Reading a series of antibody variants against an Immunity protein 35 domain

The target is an Immunity protein 35 domain-containing protein from Flavobacteriales, and the sequence used here may be just one domain of it. The site is a set of strands together with neighboring loops rich in tyrosine.

Target sequence: MMITKEEAYHKIKSYLDKNINYSSIDSVDKIALTLKDEMAYPIAYGKYKGEKINYYAISYGEIWGMEERSMGILIHAKSGEILYIITPHGYLDIDEEE

The binder is an antibody Fv, starting from: VH: QVQLQESGAGLVKPSETLSLTCGVAGGSVSDQFHSWIRQPPGKGLEWIGEINTVIKPTYNPSLKSRVTISVDTSKSQFSLKLSSVTAADTAVYYCARLELLSGTQAQIAYWGQGTLVTVSS VL: DIQMTQSPSILSASVGDRVTITCRASQSIGNYLAWYQQKPGKAPTLVIYDATNLLSGVPSRFSGTESGTEFTLTISSLQPDDFATYYCQQSGNTPITFGQGTKLEIK

Computed backbone of the complex, before any changes:
């Protein structure tokens, strides 16, 4: 039914390793699962904006100038589709390169 | 309609910690950007920092060593703590909520009414 | 930090006047600029986002422009309700910074 925390982590790390110059990533045990039935409000951005879905999220670090900034990345808990990145002040789309 | 309401002590002694809470009604505090901004009397606006439940807070470097912003999703609240205050920290403190109005950047769309915090002996 | 320089600091005008407030960024911020209106004793309210987009419910006499690092807020025919202090705000980089404000006063 849903992918595991470990599967979600692997997919996210694979994407980050290929596409993002990140400085750190939280460990797999820090991945947070959000269940759609527990959401008060739907997804805020991207393809699933306005829908309630099950998703995992994890934070990673990125160097901005002289400081490391916390970033977030979300993944669909059923399909394993990476949804979008949360930055300190906005959202970034995911490149859909094959 | 999203509504924001600040609460907390209006008088804080020097060297103590300023502590404020913002209640959020009509919208979720989860996965949304929220912010604190302050305005000294008769002066301009200074951004303190912002938070989203997925990522760690981002703070104004000028305040980073003294500031903590946190979220309590069970109470639909987010909060500000500013330690070691001086008279220079006297200001109206606003909580704020960002919304994605267009594009990929969130904008401050909702402000609380503001609360004056005076730092005085 | 990105500095936002507003001009003028104080603008005296009459009802019906066309007024323009200018904000200059110290470096490129794209279109990540907002304009806020603040009346005495009240919180700021959003007028323009993404440099040129009028927030729903704001009167059409308000408009914004962008040219490089220079941004303007224009009120085409000033109304009594428009006398306030106006702030620009950039969100192109952290820390988020505001201009020092322009007080628009009745002549």
């Amino acid at each position: 039914m849903m992918i595991t925390k470990e599967e979600a982590y692997h997919k996210i790390k694979s994407y980050l390793d290929k596409n993002i110059n990140y400085s750190s990533i939280d460990s797999v045990d820090k991945i947070a699962l959000t269940l759609k039935d527990e959401m008060a409000y739907p997804i805020a951005y991207g393809k699933y904006k306005g829908e309630k879905i099950n998703y995992y999220a994890i934070s990673y670090g990125e160097i901005w100038g002289m400081e490391e900034r916390s970033m977030g990345i979300l993944i669909h808990a059923k399909s394993g589709e990476i949804l979008y990145i949360i930055t300190p002040h906005g959202y970034l789309d995911i490149d859909e390169e094959e | 309609q999203v509504q924001l309401q600040e609460s907390g002590a209006g008088l804080v002694k020097p060297s103590e910690t300023l502590s404020l809470t913002c209640g959020v009604a009509g919208g979720s505090v989860s996965d949304q950007f929220h912010s604190w901004i302050r305005q000294p009397p008769g002066k301009g606006l200074e951004w303190i920092g912002e938070i989203n439940t997925v990522i760690k807070p981002t703070y104004n470097p000028s305040l980073k060593s003294r500031v903590t912003i946190s979220v309590d999703t069970s109470k639909s609240q987010f909060s500000l703590k500013l330690s070691s205050v001086t008279a220079a920290d006297t200001a109206v403190y606003y909580c704020a909520r960002l919304e994605l109005l267009s594009g990929t950047q969130a904008q401050i769309a909702y402000w609380g009414q503001g609360t004056l915090v005076t730092v005085s002996s | 930090d990105i500095q936002m320089t507003q001009s003028p600091s104080i603008l005296s005008a009459s009802v019906g006047d066309r007024v323009t407030i200018t904000c200059r960024a110290s470096q490129s911020i794209g279109n990540y600029l907002a304009w806020y209106q603040q009346k005495p004793g009240k919180a700021p309210t959003l007028v323009i986002y993404d440099a040129t987009n009028l927030l729903s419910g704001v009167p059409s006499r308000f408009s914004g422009t962008e040219s490089g690092t220079e941004f303007t807020l224009t009120i085409s025919s000033l109304q009594p309700d428009d006398f306030a202090t106006y702030y620009c705000q950039q969100s192109g980089n952290t820390p988020i910074t505001f201009g020092q404000g322009t007080k628009l006063e009745i002549k």

Binder residues carry a VH or VL prefix, and residues without one belong to the target. Numbering runs sequentially along each chain, not by an antibody scheme. All structures and outcomes here come from a structural model, so they are plausible predictions that no experiment has checked.

In the starting complex, VH F33 in CDR-H1 lies along the target segment from I86 to Y91. CDR-H2 meets S70, M71 and I86, CDR-H3 reaches Y45, H89 and Y91, and CDR-L3 touches R69 and H89. Each variant is made from the working design, meaning the best one so far, and is compared with it.

1. VH K56S with VH Q105H leaves predicted affinity about the same. In CDR-H2, serine keeps the backbone hydrogen bond to S70 but gives up the lysine's salt bridge with D26. In CDR-H3, the glutamine only grazes H89 and G90, whereas histidine rests on H89 and hydrogen bonds to its backbone. VH V54 also gains contact with A57 and G72. The gains may offset the loss, or neither may matter much. Neither mutation is kept.

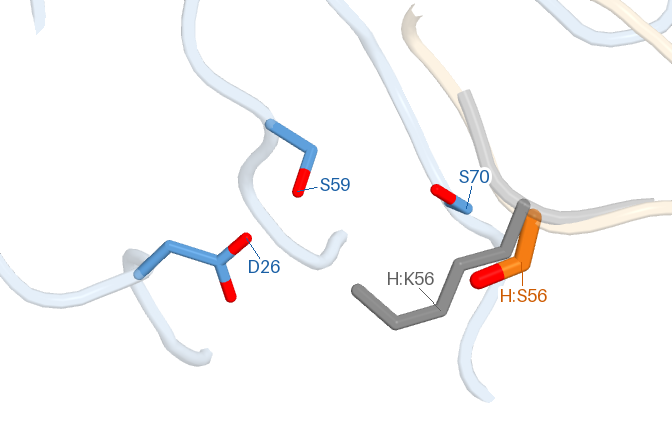
VH K56S is shown near D26, S59 and S70, with the old side chain in gray, the new one in orange and target residues in blue. The close-ups each come from a single predicted structure, whose polar contacts are dashed; the text follows the consensus of the predictions, so the two can differ.

2. VL P95S is predicted to bind better. The proline, in CDR-L3, has no stable contact with the target, and the serine only brushes H89. The larger change is next door, where VL N93 and VL T94 gain backbone hydrogen bonds to H89 and VL T94 settles against P88. Proline restricts backbone geometry, so replacing it probably lets the loop fit more closely around H89. This variant becomes the working design.

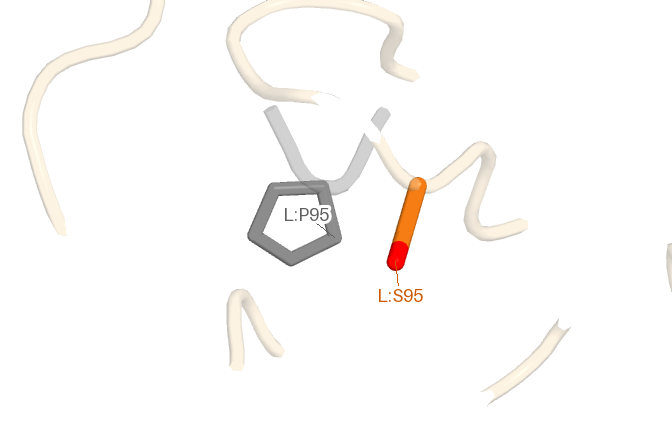
VL P95S is shown with no target residue close enough to be drawn.

3. VH D31F is expected to hurt. The aspartate in CDR-H1 makes only glancing contact with Y55 and Y91. Phenylalanine does pack against Y55, but VH I55 in CDR-H2 loses its contact with I86. One reading is that making room for the ring shifts the binder and costs more than the new contact returns. The aspartate stays.

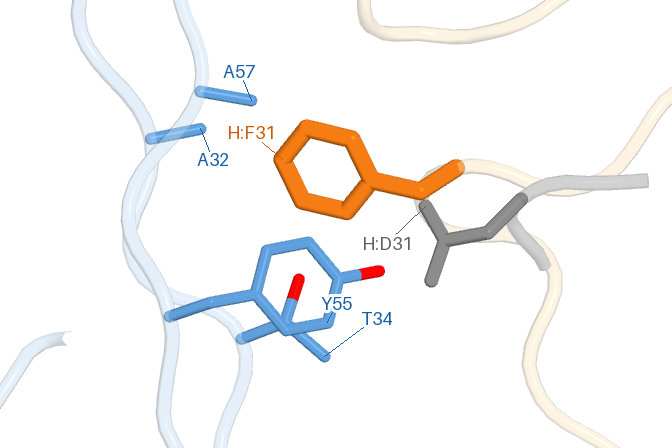
VH D31F is shown with target residues A32, T34, Y55 and A57.

4. With VH V54F and VH K56A together, predicted affinity decreases. In the working design, VH V54 sits against A57, G72 and I86, while VH K56 lies on S70 and makes a backbone hydrogen bond to it. The variant cannot be placed reliably, so its contacts are unknown. Phenylalanine may be too bulky for the valine's spot on the strands, and alanine may lose packing on S70, but the pair does not separate these effects. Both are dropped.

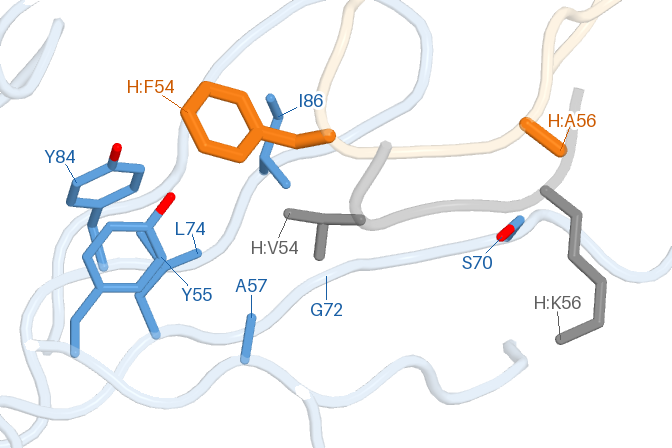
VH V54F and VH K56A are shown among target residues including A57, S70, G72 and I86.

5. VH D31K is predicted to bind far worse. A short acidic side chain at the fringe of Y55 and Y91 becomes a long basic one, and no dependable bound structure results. The added length or the reversed charge could be responsible, though the aspartate's faint contacts do not explain so large a drop. The mutation is discarded.

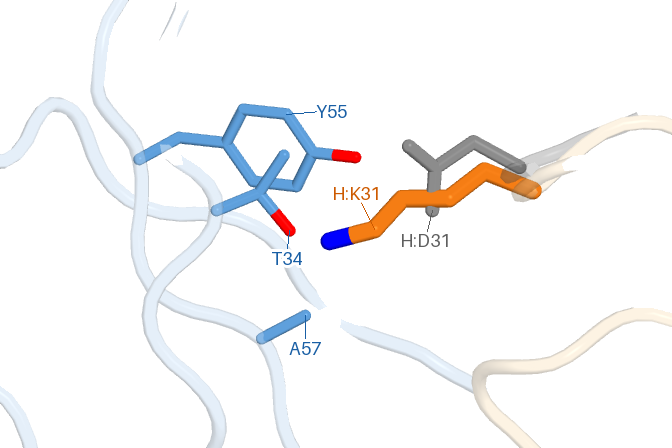
VH D31K is laid onto the earlier design's pose, beside T34, Y55 and A57.

6. Predicted affinity decreases with VH F33S. The phenylalanine ring spreads across I86, P88, H89, G90 and Y91, covering both side chains and backbone. The serine variant's position on the target is uncertain, but such a small polar group would presumably leave much of that surface uncovered. The working design keeps its ring.

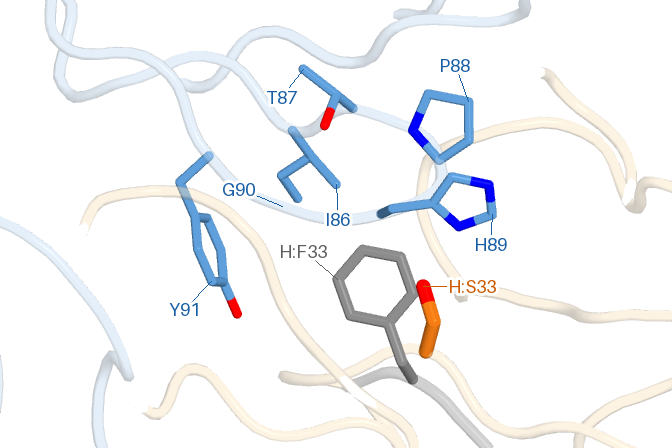
VH F33S is shown against the target segment from I86 to Y91.

7. The combination of VH Q32Y and VH K56A is expected to hurt. The glutamine lightly touches A44 and Y91, and the tyrosine, despite its size, finds no lasting contact. Alanine retains only a trace of the lysine's contact with S70, without the backbone hydrogen bond. A weaker hold on S70 is a plausible cause and would also fit variant 4, but VH K56A is not tested alone in either. Neither mutation is carried forward.

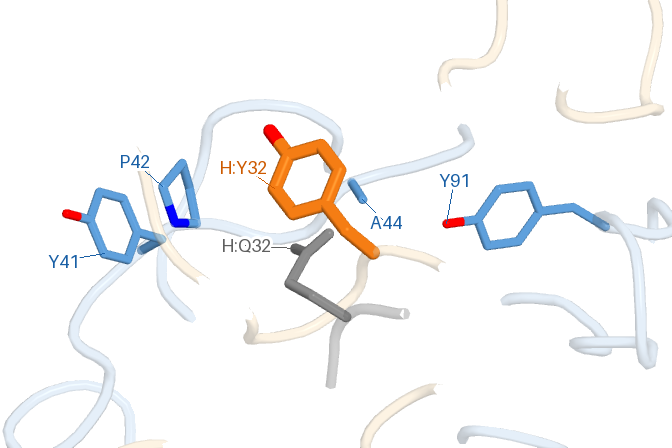
VH Q32Y is shown with target residues Y41, P42, A44 and Y91.

8. Pairing VH S28R with VH F33V makes predicted affinity decrease sharply. The serine only skims Y41, while the phenylalanine covers most of the stretch from I86 to Y91. There is no trustworthy model of the new complex. Given variant 6, losing the ring is a likely contributor, although the bulky, charged arginine may carry its own penalty. Both are set aside.

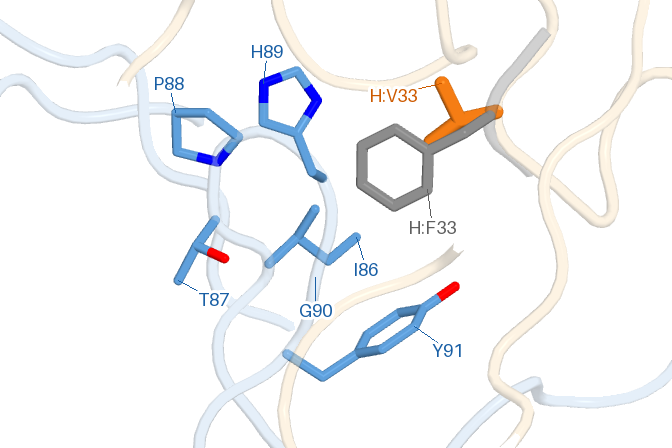
VH F33V is laid onto the earlier design's pose, next to target residues I86 through Y91.

9. VH V54A is expected to hurt a great deal. Valine's branched side chain fits against the nonpolar patch formed by A57, G72 and I86. The alanine variant has no reliable placement, but a lone methyl group probably cannot reach across that patch. Target alanine and glycine offer little bulk, so the binder likely has to supply it. Valine is retained.

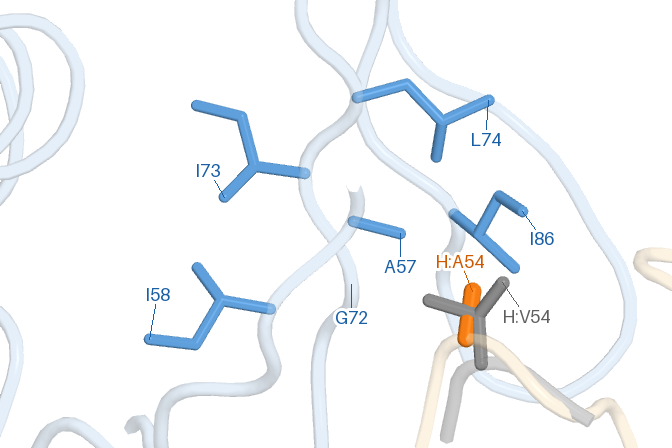
VH V54A is shown with target residues including A57, G72, L74 and I86.

10. The double mutation VH Q105P and VH A106V is predicted to bind much worse. In the working design, VH Q105 rests on H89 and the backbone of VH A106 hydrogen bonds to the backbone of H89. How the variant would sit is unclear. Proline constrains the chain and valine adds branching close to it, so either could upset the geometry this pairing needs. Neither is adopted.

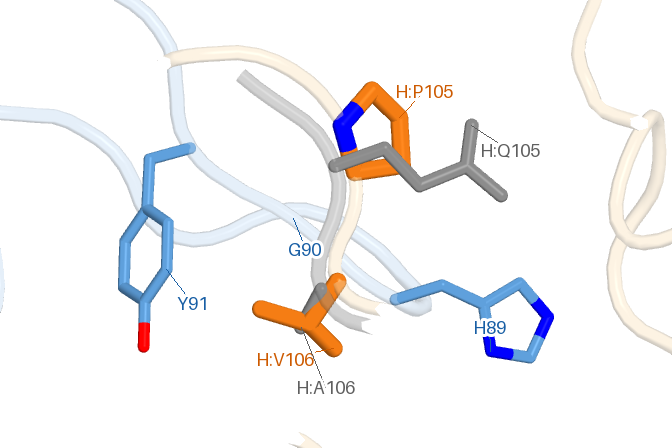
VH Q105P and VH A106V are laid onto the earlier design's pose, beside H89, G90 and Y91.

11. With VH S28D, predicted affinity decreases. The serine's marginal contact with Y41 gives way to an aspartate with no consistent target contact. A charge without a partner may be unfavorable here, but this small change in contacts does not really explain the result. The serine stays.

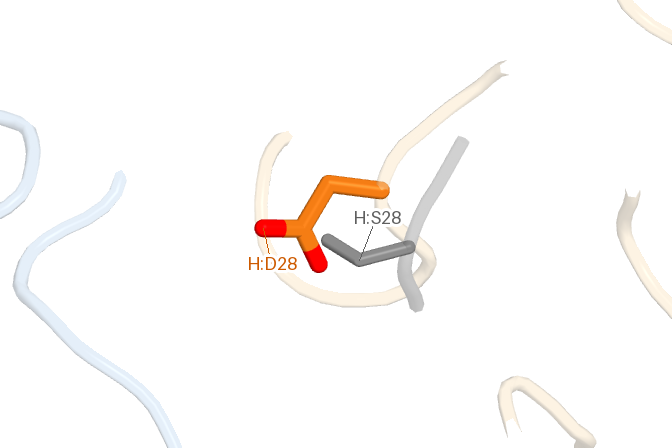
VH S28D is shown with the old binder laid onto the new pose and no target residue near enough to be drawn.

12. VH F33I is predicted to bind worse. Isoleucine still meets I86, H89 and G90 but misses P88 and Y91, which the phenylalanine reaches. Nearby, VH I55 picks up contact with P88 while VL T94 loses it. Hydrophobicity alone seems insufficient, probably because a branched aliphatic group cannot span the segment as a flat ring does. The mutation is not kept.

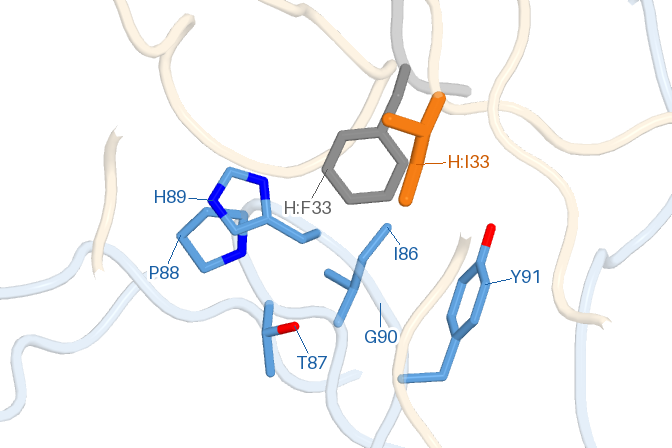
VH F33I is shown with I86, T87, P88, H89, G90 and Y91 of the target.

13. VH T104S makes essentially no difference to predicted affinity. Threonine and serine both pair their backbone with the backbone of Y91. That hydrogen bond does not involve the side chain, which is probably why the threonine's methyl group is dispensable. The working design remains as it is.

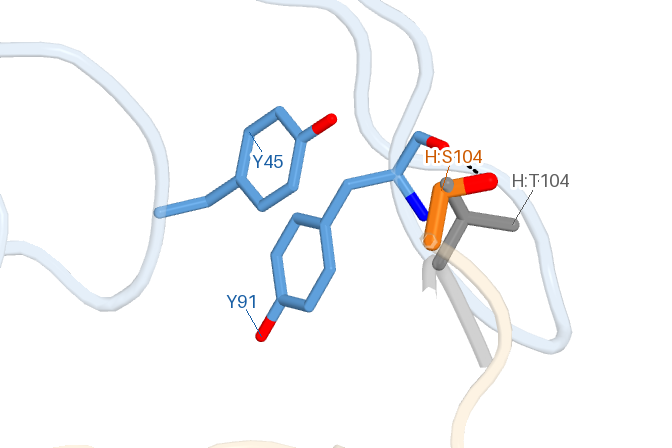
VH T104S is shown beside target residues Y45 and Y91.

14. VH D31N is expected to help. Where aspartate merely brushes Y55 and Y91, asparagine forms a hydrogen bond to Y84. In addition, VH G27 gains a backbone hydrogen bond to Y41, and VH E50 packs against H89. The amide is about the same size as the carboxylate, but it is neutral and can donate hydrogen bonds as well as accept them. Alongside the phenylalanine and lysine results, this suggests that a compact, uncharged polar group suits these tyrosines. VH D31N joins VL P95S in the working design.

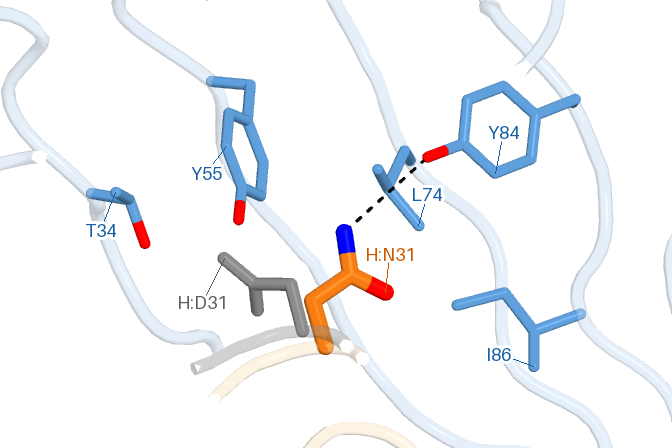
VH D31N is shown with target residues including Y55, L74 and Y84.

15. VL N93S is predicted to bind worse. Both asparagine and serine make the backbone hydrogen bond to H89, so the contacts do not account for the difference. The asparagine might help shape CDR-L3, though that is conjecture. It is left in place.

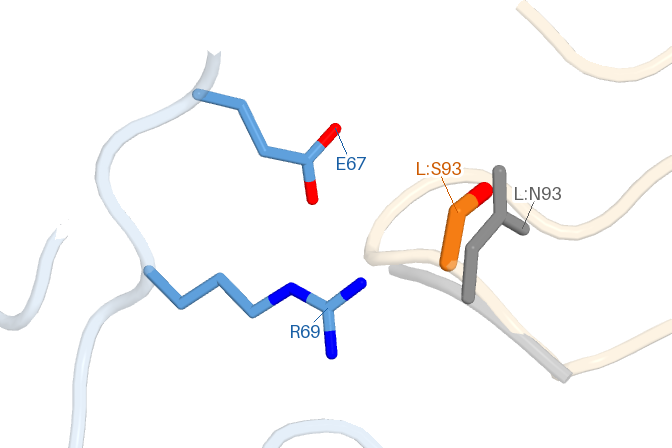
VL N93S is shown near target residues E67 and R69.

16. When VH V54A is made in the design that now carries VH D31N, predicted affinity decreases steeply. The valine still lies on A57, G72 and I86, and the alanine variant again lacks a credible bound arrangement. Seeing the same outcome in two backgrounds strengthens the inference that this patch needs filling. Valine stays.

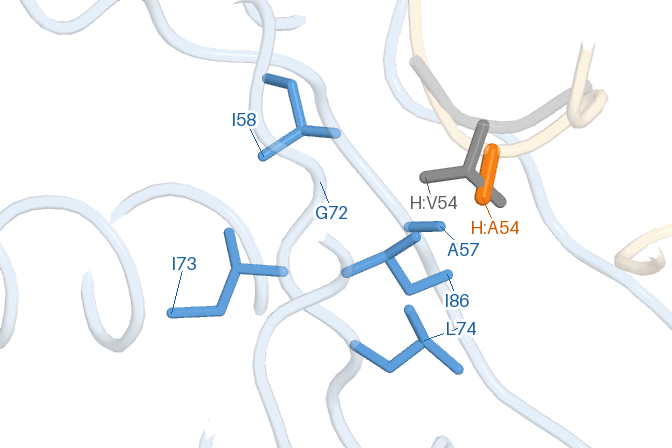
VH V54A is shown facing A57, I58, G72, I73, L74 and I86.

17. VH F33L is expected to hurt severely. In the current working design, the ring contacts I86, T87, H89, G90 and Y91. The leucine variant cannot be positioned with confidence. Leucine is often a mild replacement for phenylalanine, but it has no flat aromatic face, a shortcoming it shares with serine, valine and isoleucine. The mutation is rejected.

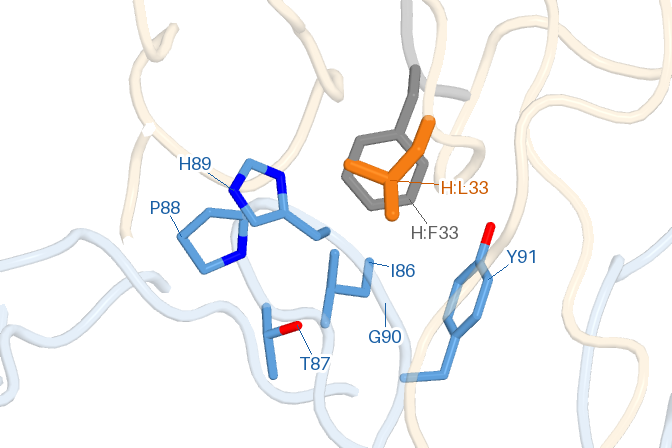
VH F33L is shown alongside target residues I86 through Y91.

18. With VH F33Y and VH L100H together, predicted affinity increases. Tyrosine preserves the ring's packing along the segment from I86 to Y91 and adds hydrogen bonds to the backbone of T87 and G90, which its hydroxyl makes possible. In CDR-H3, histidine keeps the leucine's contacts with Y45 and Y91 and adds side-chain and backbone hydrogen bonds to K49. VH S28 also gains contact with A40. Some hydrogen bonds are lost: VH G27 to Y41, VH E50 to the H89 backbone, and VH N31 to Y84, with that asparagine now bonding to Y55. Both mutations add polar contacts while maintaining packing, which may explain the gain, but neither can be credited alone. Both are kept.

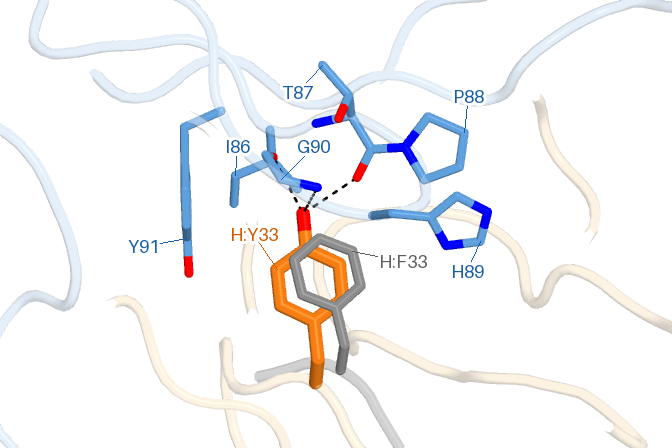
VH F33Y is shown with target residues I86, T87, P88, H89, G90 and Y91.

The best design overall is variant 18, which carries VH D31N, VH F33Y, VH L100H and VL P95S. It is predicted to bind far better than the starting design, and its interface is modelled with confidence.

Final sequence: VH: QVQLQESGAGLVKPSETLSLTCGVAGGSVSNQYHSWIRQPPGKGLEWIGEINTVIKPTYNPSLKSRVTISVDTSKSQFSLKLSSVTAADTAVYYCARLEHLSGTQAQIAYWGQGTLVTVSS VL: DIQMTQSPSILSASVGDRVTITCRASQSIGNYLAWYQQKPGKAPTLVIYDATNLLSGVPSRFSGTESGTEFTLTISSLQPDDFATYYCQQSGNTSITFGQGTKLEIK

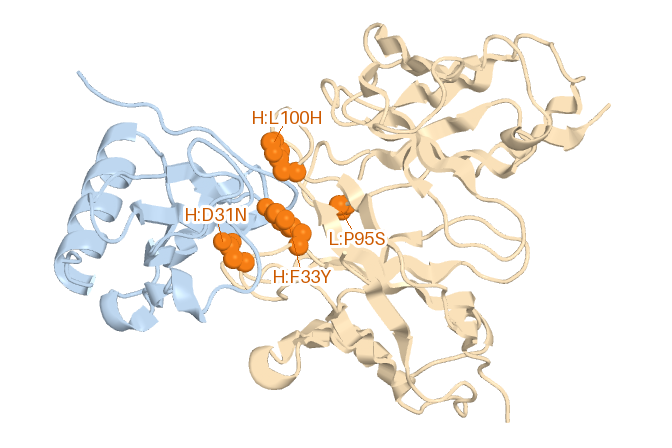
The whole final complex is shown with the target in pale blue, the binder in pale orange and the side chains that differ from the start as orange spheres.

For this target, the predictions favor a binder built around the segment from I86 to Y91. VH position 33 should lay an aromatic ring across it. The best combination tested has tyrosine there, bonding to the target backbone, and histidine at VH position 100, meeting Y45, Y91 and K49. Next to that segment, the patch of A57, G72 and I86 favors a medium-sized nonpolar side chain, valine, at VH position 54.

Backbone contacts also carry the modelled interface. VH T104 and VH A106 pair with Y91 and H89, and serine does about as well as threonine at the former. VL N93 and VL T94 bond to H89 when VL position 95 is serine instead of proline. Toward Y55 and Y84, the preferred residue at VH position 31 is the small, neutral asparagine.

The predictions argue against small or aliphatic residues at VH position 33, alanine at VH position 54, phenylalanine or lysine at VH position 31, aspartate at VH position 28 and serine at VL position 93. VH V54F, VH K56A, VH Q32Y, VH S28R, VH Q105P and VH A106V also deserve caution, although each is expected to hurt only on the evidence of a pair. Overall, the favored designs preserve the ring and valine packing and add hydrogen bonds around it with little change in side-chain size.